Changing a nanobody against a Dyella helix-turn-helix protein

The surface this nanobody covers is mostly helical: a mix of charged and nonpolar side chains from a helix early in the target's chain, and a largely nonpolar stretch from a later helix and the loop after it. The target is a helix-turn-helix protein from Dyella sp. AtDHG13, possibly just one domain of it. All structures and binding outcomes here come from computation, and none has been measured.

Target sequence: MQVCIDSQSMDQLNELQVAVKALREAGWTELQIANEVGCNQSTINRVKAGKHAVSYNTGVAILQLVGTPPPTARAEAS

Starting nanobody: QVQLQESGGGLVQAGGSLRLSCAAAGRTDSIEAIGWFRQAPGKEREFVGTMFLDSGRTYYADSVKGRFIISRDNAKNTVYLQMNSLKPEDTAVYYCAATASDEERNTVKQYWGQGTQVTVSS

Folding the sequences together gives this model.
């Protein structure tokens, strides 16, 4: 589910961009992030680019993943 | 490179309060956010809350919203977690983590403290 955040500042877009970049640096793929938070991969790609707002709940779901190891340590190689 | 030091953990009775501190050192001007996580024995580490330092905006997990408050001092080198109305299920090792920009690589990295134990007795 995707909801544009009305009148949200560029600060909130930057905050989500920072989170996605941190997850990518930790080894998460965009698909893995999307599957974990329950949105489309294209949404994660646009959030990383700073071009797309998401609902508060989706944003918090992304933020809470920062610091969680990606599933690729177990699953992607099999 | 960022170093973090948690403090303030301990034993507290249910219903009580405790304040944790996370002191940052090193390249503190690169820090975008400081957040709190916790891990109870036998469970996965879970998000508690985070503060973005430039905006002061905070986000919290539903399980702690309204009971825990993240704040900072004016120098922004120390972030606090005020934990109120504590319950036995809040018992965990609490970690702070800094999310910091790496402009040379155009990436963002995360740095972790060593953790501080919080035990809530009934």
């Amino acid at each position: 589910m995707q909801v544009c955040i009305d009148s949200q500042s560029m600060d909130q877009l930057n905050e989500l961009q920072v989170a996605v970049k941190a997850l990518r640096e930790a080894g998460w793929t965009e698909l893995q992030i999307a599957n974990e938070v329950g949105c489309n991969q294209s949404t994660i790609n646009r959030v990383k680019a700073g071009k797309h707002a998401v609902s508060y709940n989706t944003g918090v779901a992304i933020l809470q993943l920062v610091g969680t190891p990606p599933p690729t340590a177990r699953a992607e190689a099999s | 490179q960022v170093q973090l030091q948690e403090s303030g953990g301990g034993l507290v009775q249910a219903g009580g309060s405790l304040r944790l501190s996370c002191a940052a050192a090193g390249r503190t001007d690169s820090i975008e956010a400081i957040g709190w996580f916790r891990q109870a024995p036998g469970k996965e580490r879970e998000f508690v809350g985070t503060m973005f330092l430039d905006s002061g905006r905070t986000y919290y997990a539903d399980s702690v919203k309204g009971r825990f408050i993240i704040s900072r001092d004016n120098a922004k080198n120390t972030v606090y977690l005020q934990m109120n109305s504590l319950k036995p299920e809040d018992t965990a090792v609490y970690y702070c983590a800094a999310t910091a920009s790496d402009e040379e690589r155009n990436t963002v990295k995360q740095y972790w403290g060593q953790g501080t134990q919080v035990t809530v007795s009934s």

Residues are numbered sequentially along each chain, not by an antibody scheme. At the start, the binder's CDR2 loop meets target Glu15 and the patch around Leu63, CDR3 lies along target Lys21, Ala22 and Glu25, and framework residues cover target Gln64, Val66 and Gly67. Every substitution is in the binder, and each mutant is built on and compared with the incumbent, the best design so far.

What does F52Y/V108I/Q110M do to the starting design?

Result: The modelled interaction gets much weaker. In the incumbent, binder Phe52 rests against target Glu15 and Leu63, and Val108 against target Lys21 and Ala22. Binder Gln110 touches target Val66 and hydrogen-bonds to the backbone of Gly67, a bond methionine's side chain cannot donate. The mutant cannot be placed reliably, and the loss cannot be assigned to one substitution.

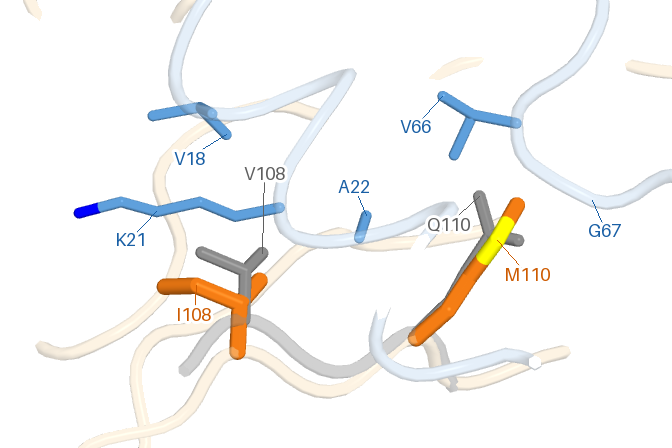
V108I and Q110M overlaid on the earlier pose near target Val18, Lys21, Ala22, Val66 and Gly67, with old side chains gray, new ones orange and target residues blue. The close-ups each come from a single predicted structure, whose polar contacts are dashed; the text follows the consensus of the predictions, so the two can differ.

How does D54S/S101T/N106D fare?

Result: Predicted affinity rises sharply, and this mutant becomes the incumbent. Binder positions 54 and 101 have no steady target contact before or after, and 106 only grazes target Lys21. Elsewhere, binder Tyr59 gains contact with target Gly59 but loses its hydrogen bond to Glu15, and binder Thr99 reaches target Val18. Removing a negative charge from the loop facing Glu15 and adding one near Lys21 may help, but the contacts do not explain so large a gain.

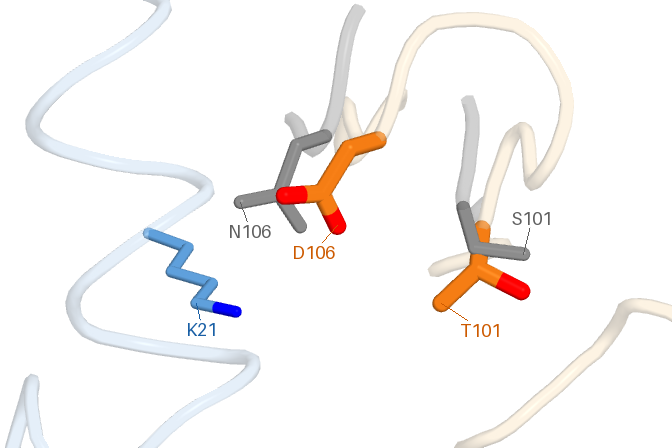
N106D and S101T, shown with target Lys21.

What happens with S55D, in CDR2?

Result: It is predicted to be strongly deleterious. Binder Ser55 hydrogen-bonds to target Glu15, and the mutant has no dependable pose. Aspartate probably replaces a hydrogen-bond donor with a charge that the glutamate repels.

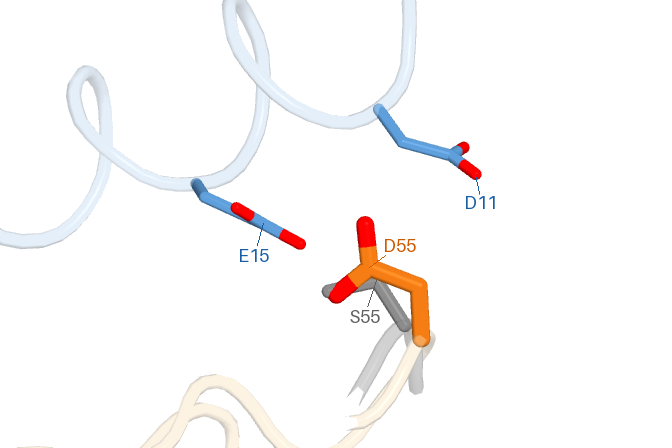
S55D overlaid on the earlier pose, with target Asp11 and Glu15.

What is the effect of Y59V?

Result: The calculation heavily disfavors it. Binder Tyr59 spreads across target Tyr56, Gly59, Val60 and Leu63, whereas the valine mutant yields no trustworthy complex. Valine is nonpolar but probably too short to cover this patch.

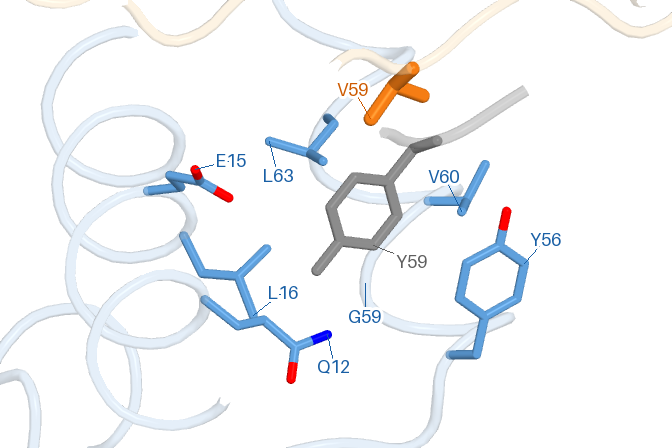
Y59V among target Glu15, Leu16, Tyr56, Gly59, Val60 and Leu63.

How does F52V/T58I/T99H compare?

Result: Predicted affinity falls steeply. The substitutions remove the binder ring lying on target Glu15 and Leu63, alter a threonine that only brushes target Tyr56, and put a polar ring at the position facing target Val18. With no reliable pose, their shares cannot be separated.

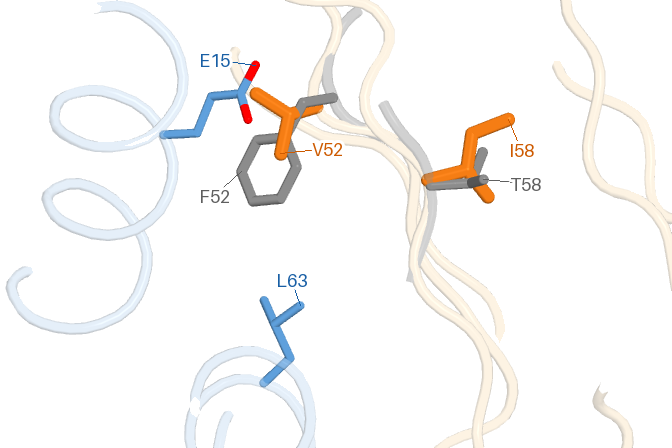
F52V and T58I overlaid on the earlier pose, with target Glu15 and Leu63.

What follows from T99L/V108Y, both in CDR3?

Result: The pair is predicted to strengthen binding and is carried forward. Binder Leu99 keeps threonine's contact with target Val18 and adds Ala19, plausibly because a longer nonpolar side chain suits these nonpolar neighbours. Tyr108 meets target Val18, Lys21 and Ala22, just as valine does in the incumbent. Binder Gln110 also regains its hydrogen bond to the target's Gly67 backbone. Neither substitution is tested alone here.

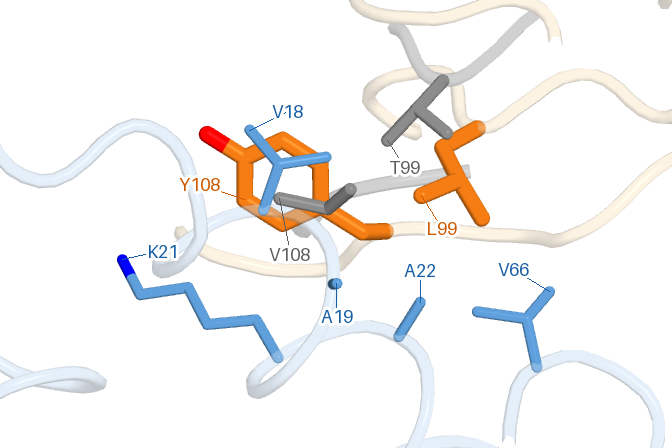
V108Y and T99L beside target Val18, Ala19, Lys21, Ala22 and Val66.

What about R57S/Y59F, both in CDR2?

Result: This combination is predicted to weaken binding greatly. Binder Arg57 lies along target Gln12 and forms a salt bridge with Glu15, which serine cannot do. Phenylalanine keeps the ring that covers target Leu16, Tyr56, Gly59, Val60 and Leu63, but lacks the hydroxyl. The mutant's placement is uncertain, and either loss could matter.

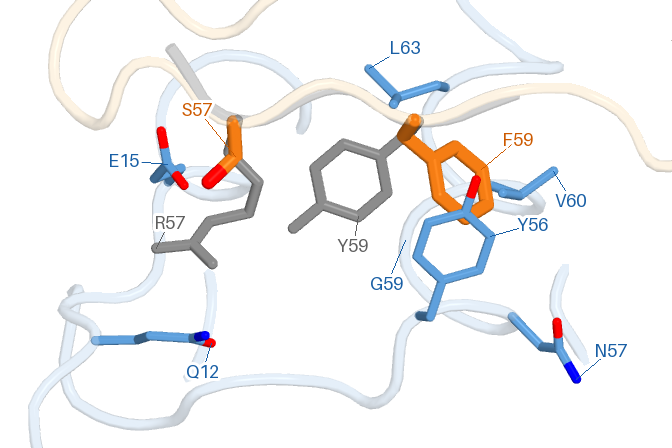
Y59F and R57S overlaid on the earlier pose, with target Gln12, Glu15, Tyr56, Val60 and Leu63.

Where does T50I/F52R/R57S lead?

Result: The modelled interaction becomes far weaker. Binder Ile50 keeps the contact with target Leu63 and adds Glu15. Arg52 touches target Asn14 and Glu15 but gives up phenylalanine's contacts with Leu16 and Leu63. Ser57 touches target Asp11 and trades the Glu15 salt bridge for a hydrogen bond, while binder Ser55 loses its own bond to Glu15. New bonds from binder Tyr59 and Asp62 to target Tyr56 apparently do not compensate.

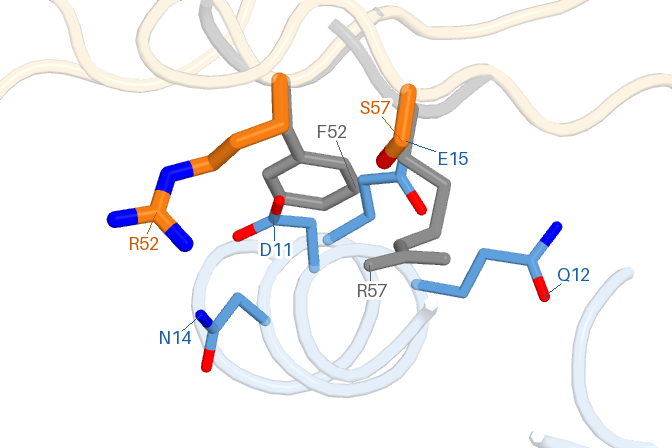
F52R and R57S with the old binder overlaid on the new pose, near target Asp11, Gln12, Asn14 and Glu15.

What does Y108G do?

Result: It is favored by the calculation and becomes the incumbent. Where binder Tyr108 presses on target Val18, Lys21 and Ala22, glycine only skims them and Glu25. Meanwhile binder Lys109 gains a salt bridge with target Glu25, and binder Tyr59 recovers its hydrogen bond to Glu15. The extra room or flexibility may let neighbouring residues settle better. The ring is evidently dispensable, which hints that Leu99 mattered more in the earlier pair.

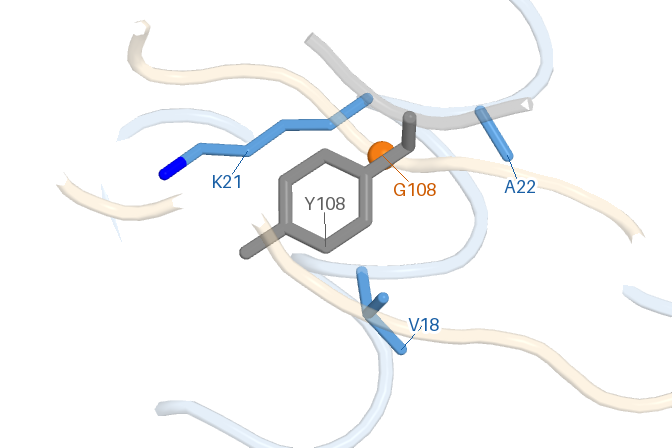
Y108G beside target Val18, Lys21 and Ala22.

How does F52N/S54G/L99F turn out?

Result: Predicted affinity drops a long way. Binder Asn52 hydrogen-bonds to target Glu15 but no longer reaches Leu16 or Leu63. Position 54 still has no steady contact, and Phe99 keeps target Val18 and Val66 while exchanging Ala19 for Leu63. Binder Ser55 and Tyr59 both lose their hydrogen bonds to Glu15, so one new bond seems poor payment for a disturbed network.

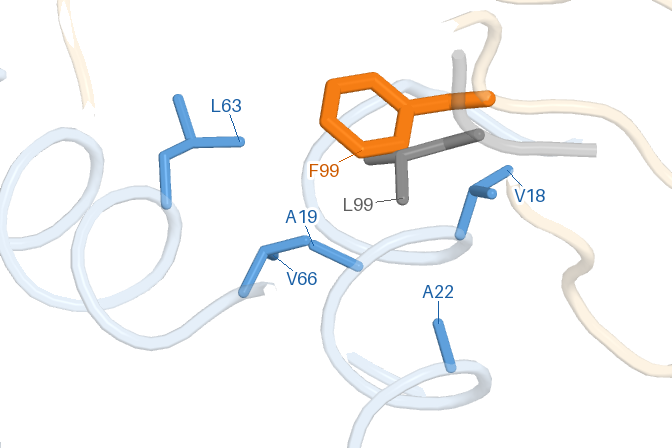
L99F among target Val18, Ala19, Ala22, Leu63 and Val66.

What comes of F52Y/Y59I/G108P?

Result: The mutant is strongly disfavored by the calculation, with no credible pose to inspect. Tyr52 adds a hydroxyl near target Leu16 and Leu63, Ile59 removes both a broad ring and its bond to target Glu15, and Pro108 stiffens CDR3. Any of these could contribute.

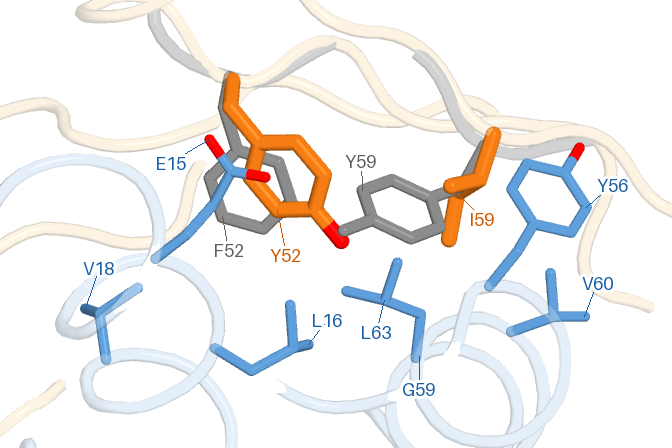
Y59I and F52Y overlaid on the earlier pose, with target Glu15, Leu16, Tyr56, Val60 and Leu63.

What does D29F do in CDR1?

Result: It is predicted to be roughly neutral, and the incumbent stays. Neither aspartate nor phenylalanine makes steady contact with the target, which is probably why so large a chemical change matters so little.

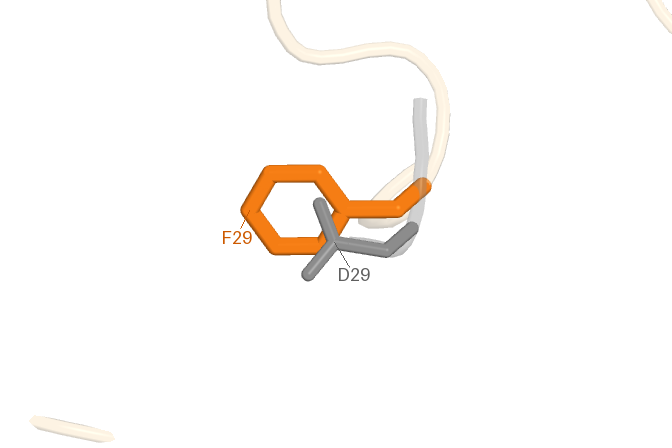
D29F, with no target residue close enough to be drawn.

How does F52I/Y59W/Q110Y fare?

Result: Binding is predicted to weaken markedly, and the pose is unreliable. Both CDR2 rings facing target Leu16 and Leu63 are replaced, one by a branched chain and one by a larger ring, as is the glutamine bonded to target Gly67. Nonpolar character may not suffice without the matching shape, though no single cause is isolated.

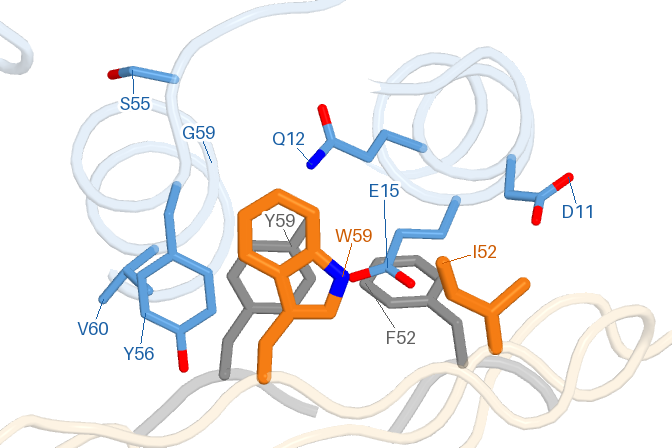
Y59W and F52I near target Gln12, Glu15, Tyr56, Gly59 and Val60.

What happens with F52G/G108D?

Result: Predicted affinity is much lower. The binder adopts a different pose, in which Gly52 has left target Glu15, Leu16 and Leu63 and merely grazes Glu25. Binder Asp108 forms a salt bridge with target Arg24, touches Thr29 and hydrogen-bonds to the backbone of Glu30 and Leu31, but sits close to Glu30's like charge. These contacts belong to another arrangement and say little about aspartate at the original site.

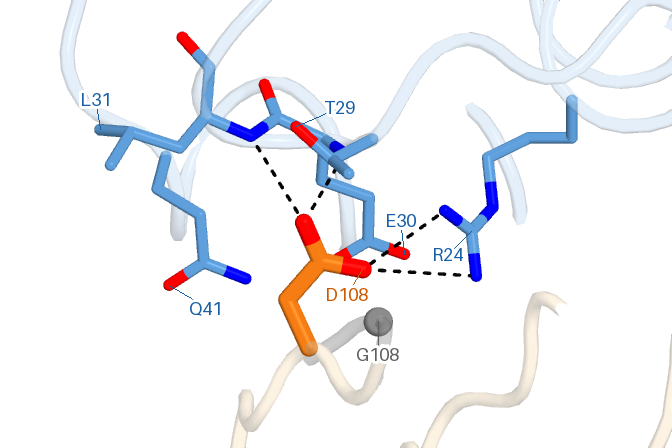
G108D with the old binder overlaid on the new pose, near target Arg24, Thr29, Glu30 and Leu31.

What is the effect of F52N by itself?

Result: It is predicted to be highly deleterious. Without the binder's ring against target Glu15, Leu16 and Leu63, no dependable pose emerges. This substitution alone is enough for a large loss, probably because a small polar amide cannot cover the leucines.

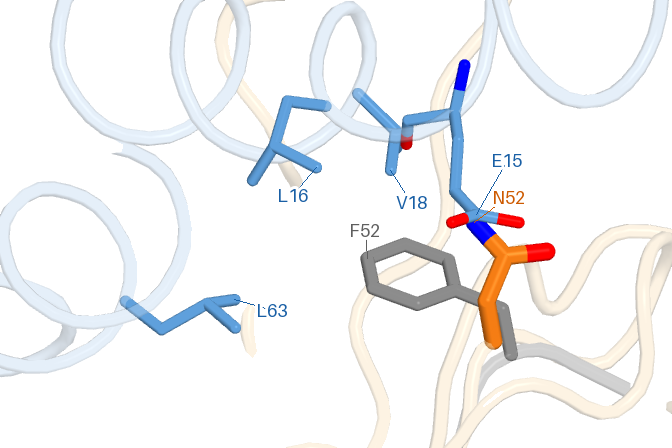
F52N overlaid on the earlier pose, with target Glu15, Leu16, Val18 and Leu63.

And how does L99F/T107V/Q110S compare?

Result: The modelled interaction weakens severely. In the incumbent, binder Leu99 fits against target Val18, Ala19 and Val66, Thr107 touches target Glu25, and Gln110 bonds to the target's Gly67 backbone. Phenylalanine may crowd its site, valine lacks threonine's hydroxyl, and serine may be too short, but without a reliable pose these remain possibilities.

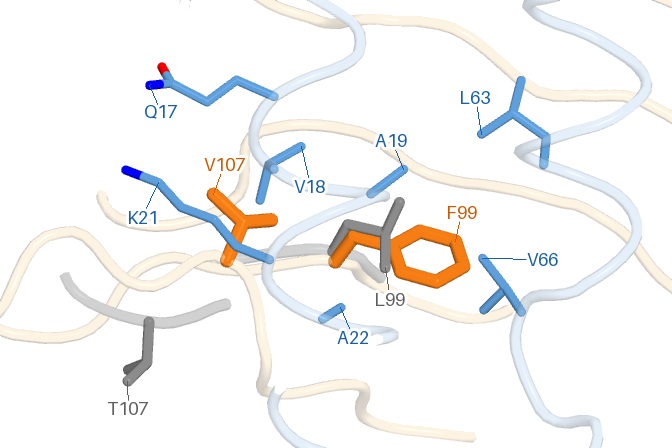
L99F and T107V overlaid on the earlier pose, with target Val18, Ala19, Lys21, Ala22 and Val66.

The best design overall carries D54S/T99L/S101T/N106D/V108G. Its predicted binding is far stronger than that of the start, and its interface is modelled with confidence.

Final nanobody: QVQLQESGGGLVQAGGSLRLSCAAAGRTDSIEAIGWFRQAPGKEREFVGTMFLSSGRTYYADSVKGRFIISRDNAKNTVYLQMNSLKPEDTAVYYCAALATDEERDTGKQYWGQGTQVTVSS

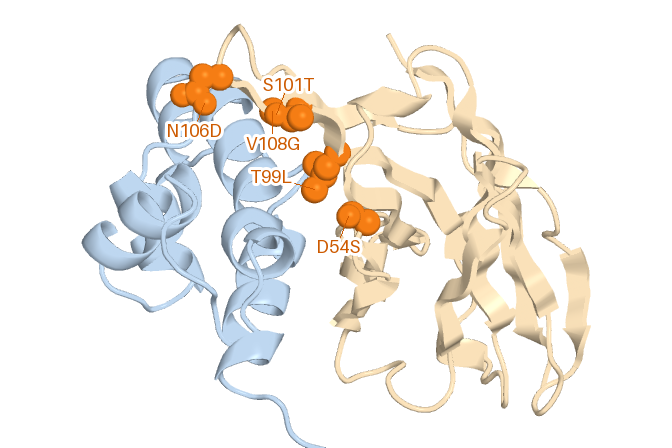
The whole final complex, with the target pale blue, the binder pale orange and side chains that differ from the start as orange spheres.

What does this target want from a binder?

The predictions favor an aromatic core in CDR2, with binder Phe52 against target Leu16 and Leu63, and binder Tyr59 across target Tyr56, Gly59, Val60 and Leu63. Target Glu15 is served by hydrogen bonds from binder Ser55 and Tyr59 and a salt bridge from Arg57. Single substitutions support the importance of positions 52, 55 and 59, while the evidence for 57 comes only from combinations.

In CDR3, the calculations favor leucine at 99 against target Val18, Ala19 and Val66, and glycine over tyrosine at 108. Complementary charges flank that glycine in the final model, binder Asp106 pairing with target Lys21 and binder Lys109 with target Glu25. Binder Gln110 and Arg45 hydrogen-bond to the target's Gly67 backbone, while framework Phe37, Phe47 and Trp112 cover the nearby surface.

The predictions argue against an acidic residue at 55 beside target Glu15 and against shrinking either CDR2 ring. Every mutant that replaces Arg57 or Gln110 also fares much worse, though always with other substitutions present. A nonpolar side chain placed away from the target, as at 29, brings no predicted gain.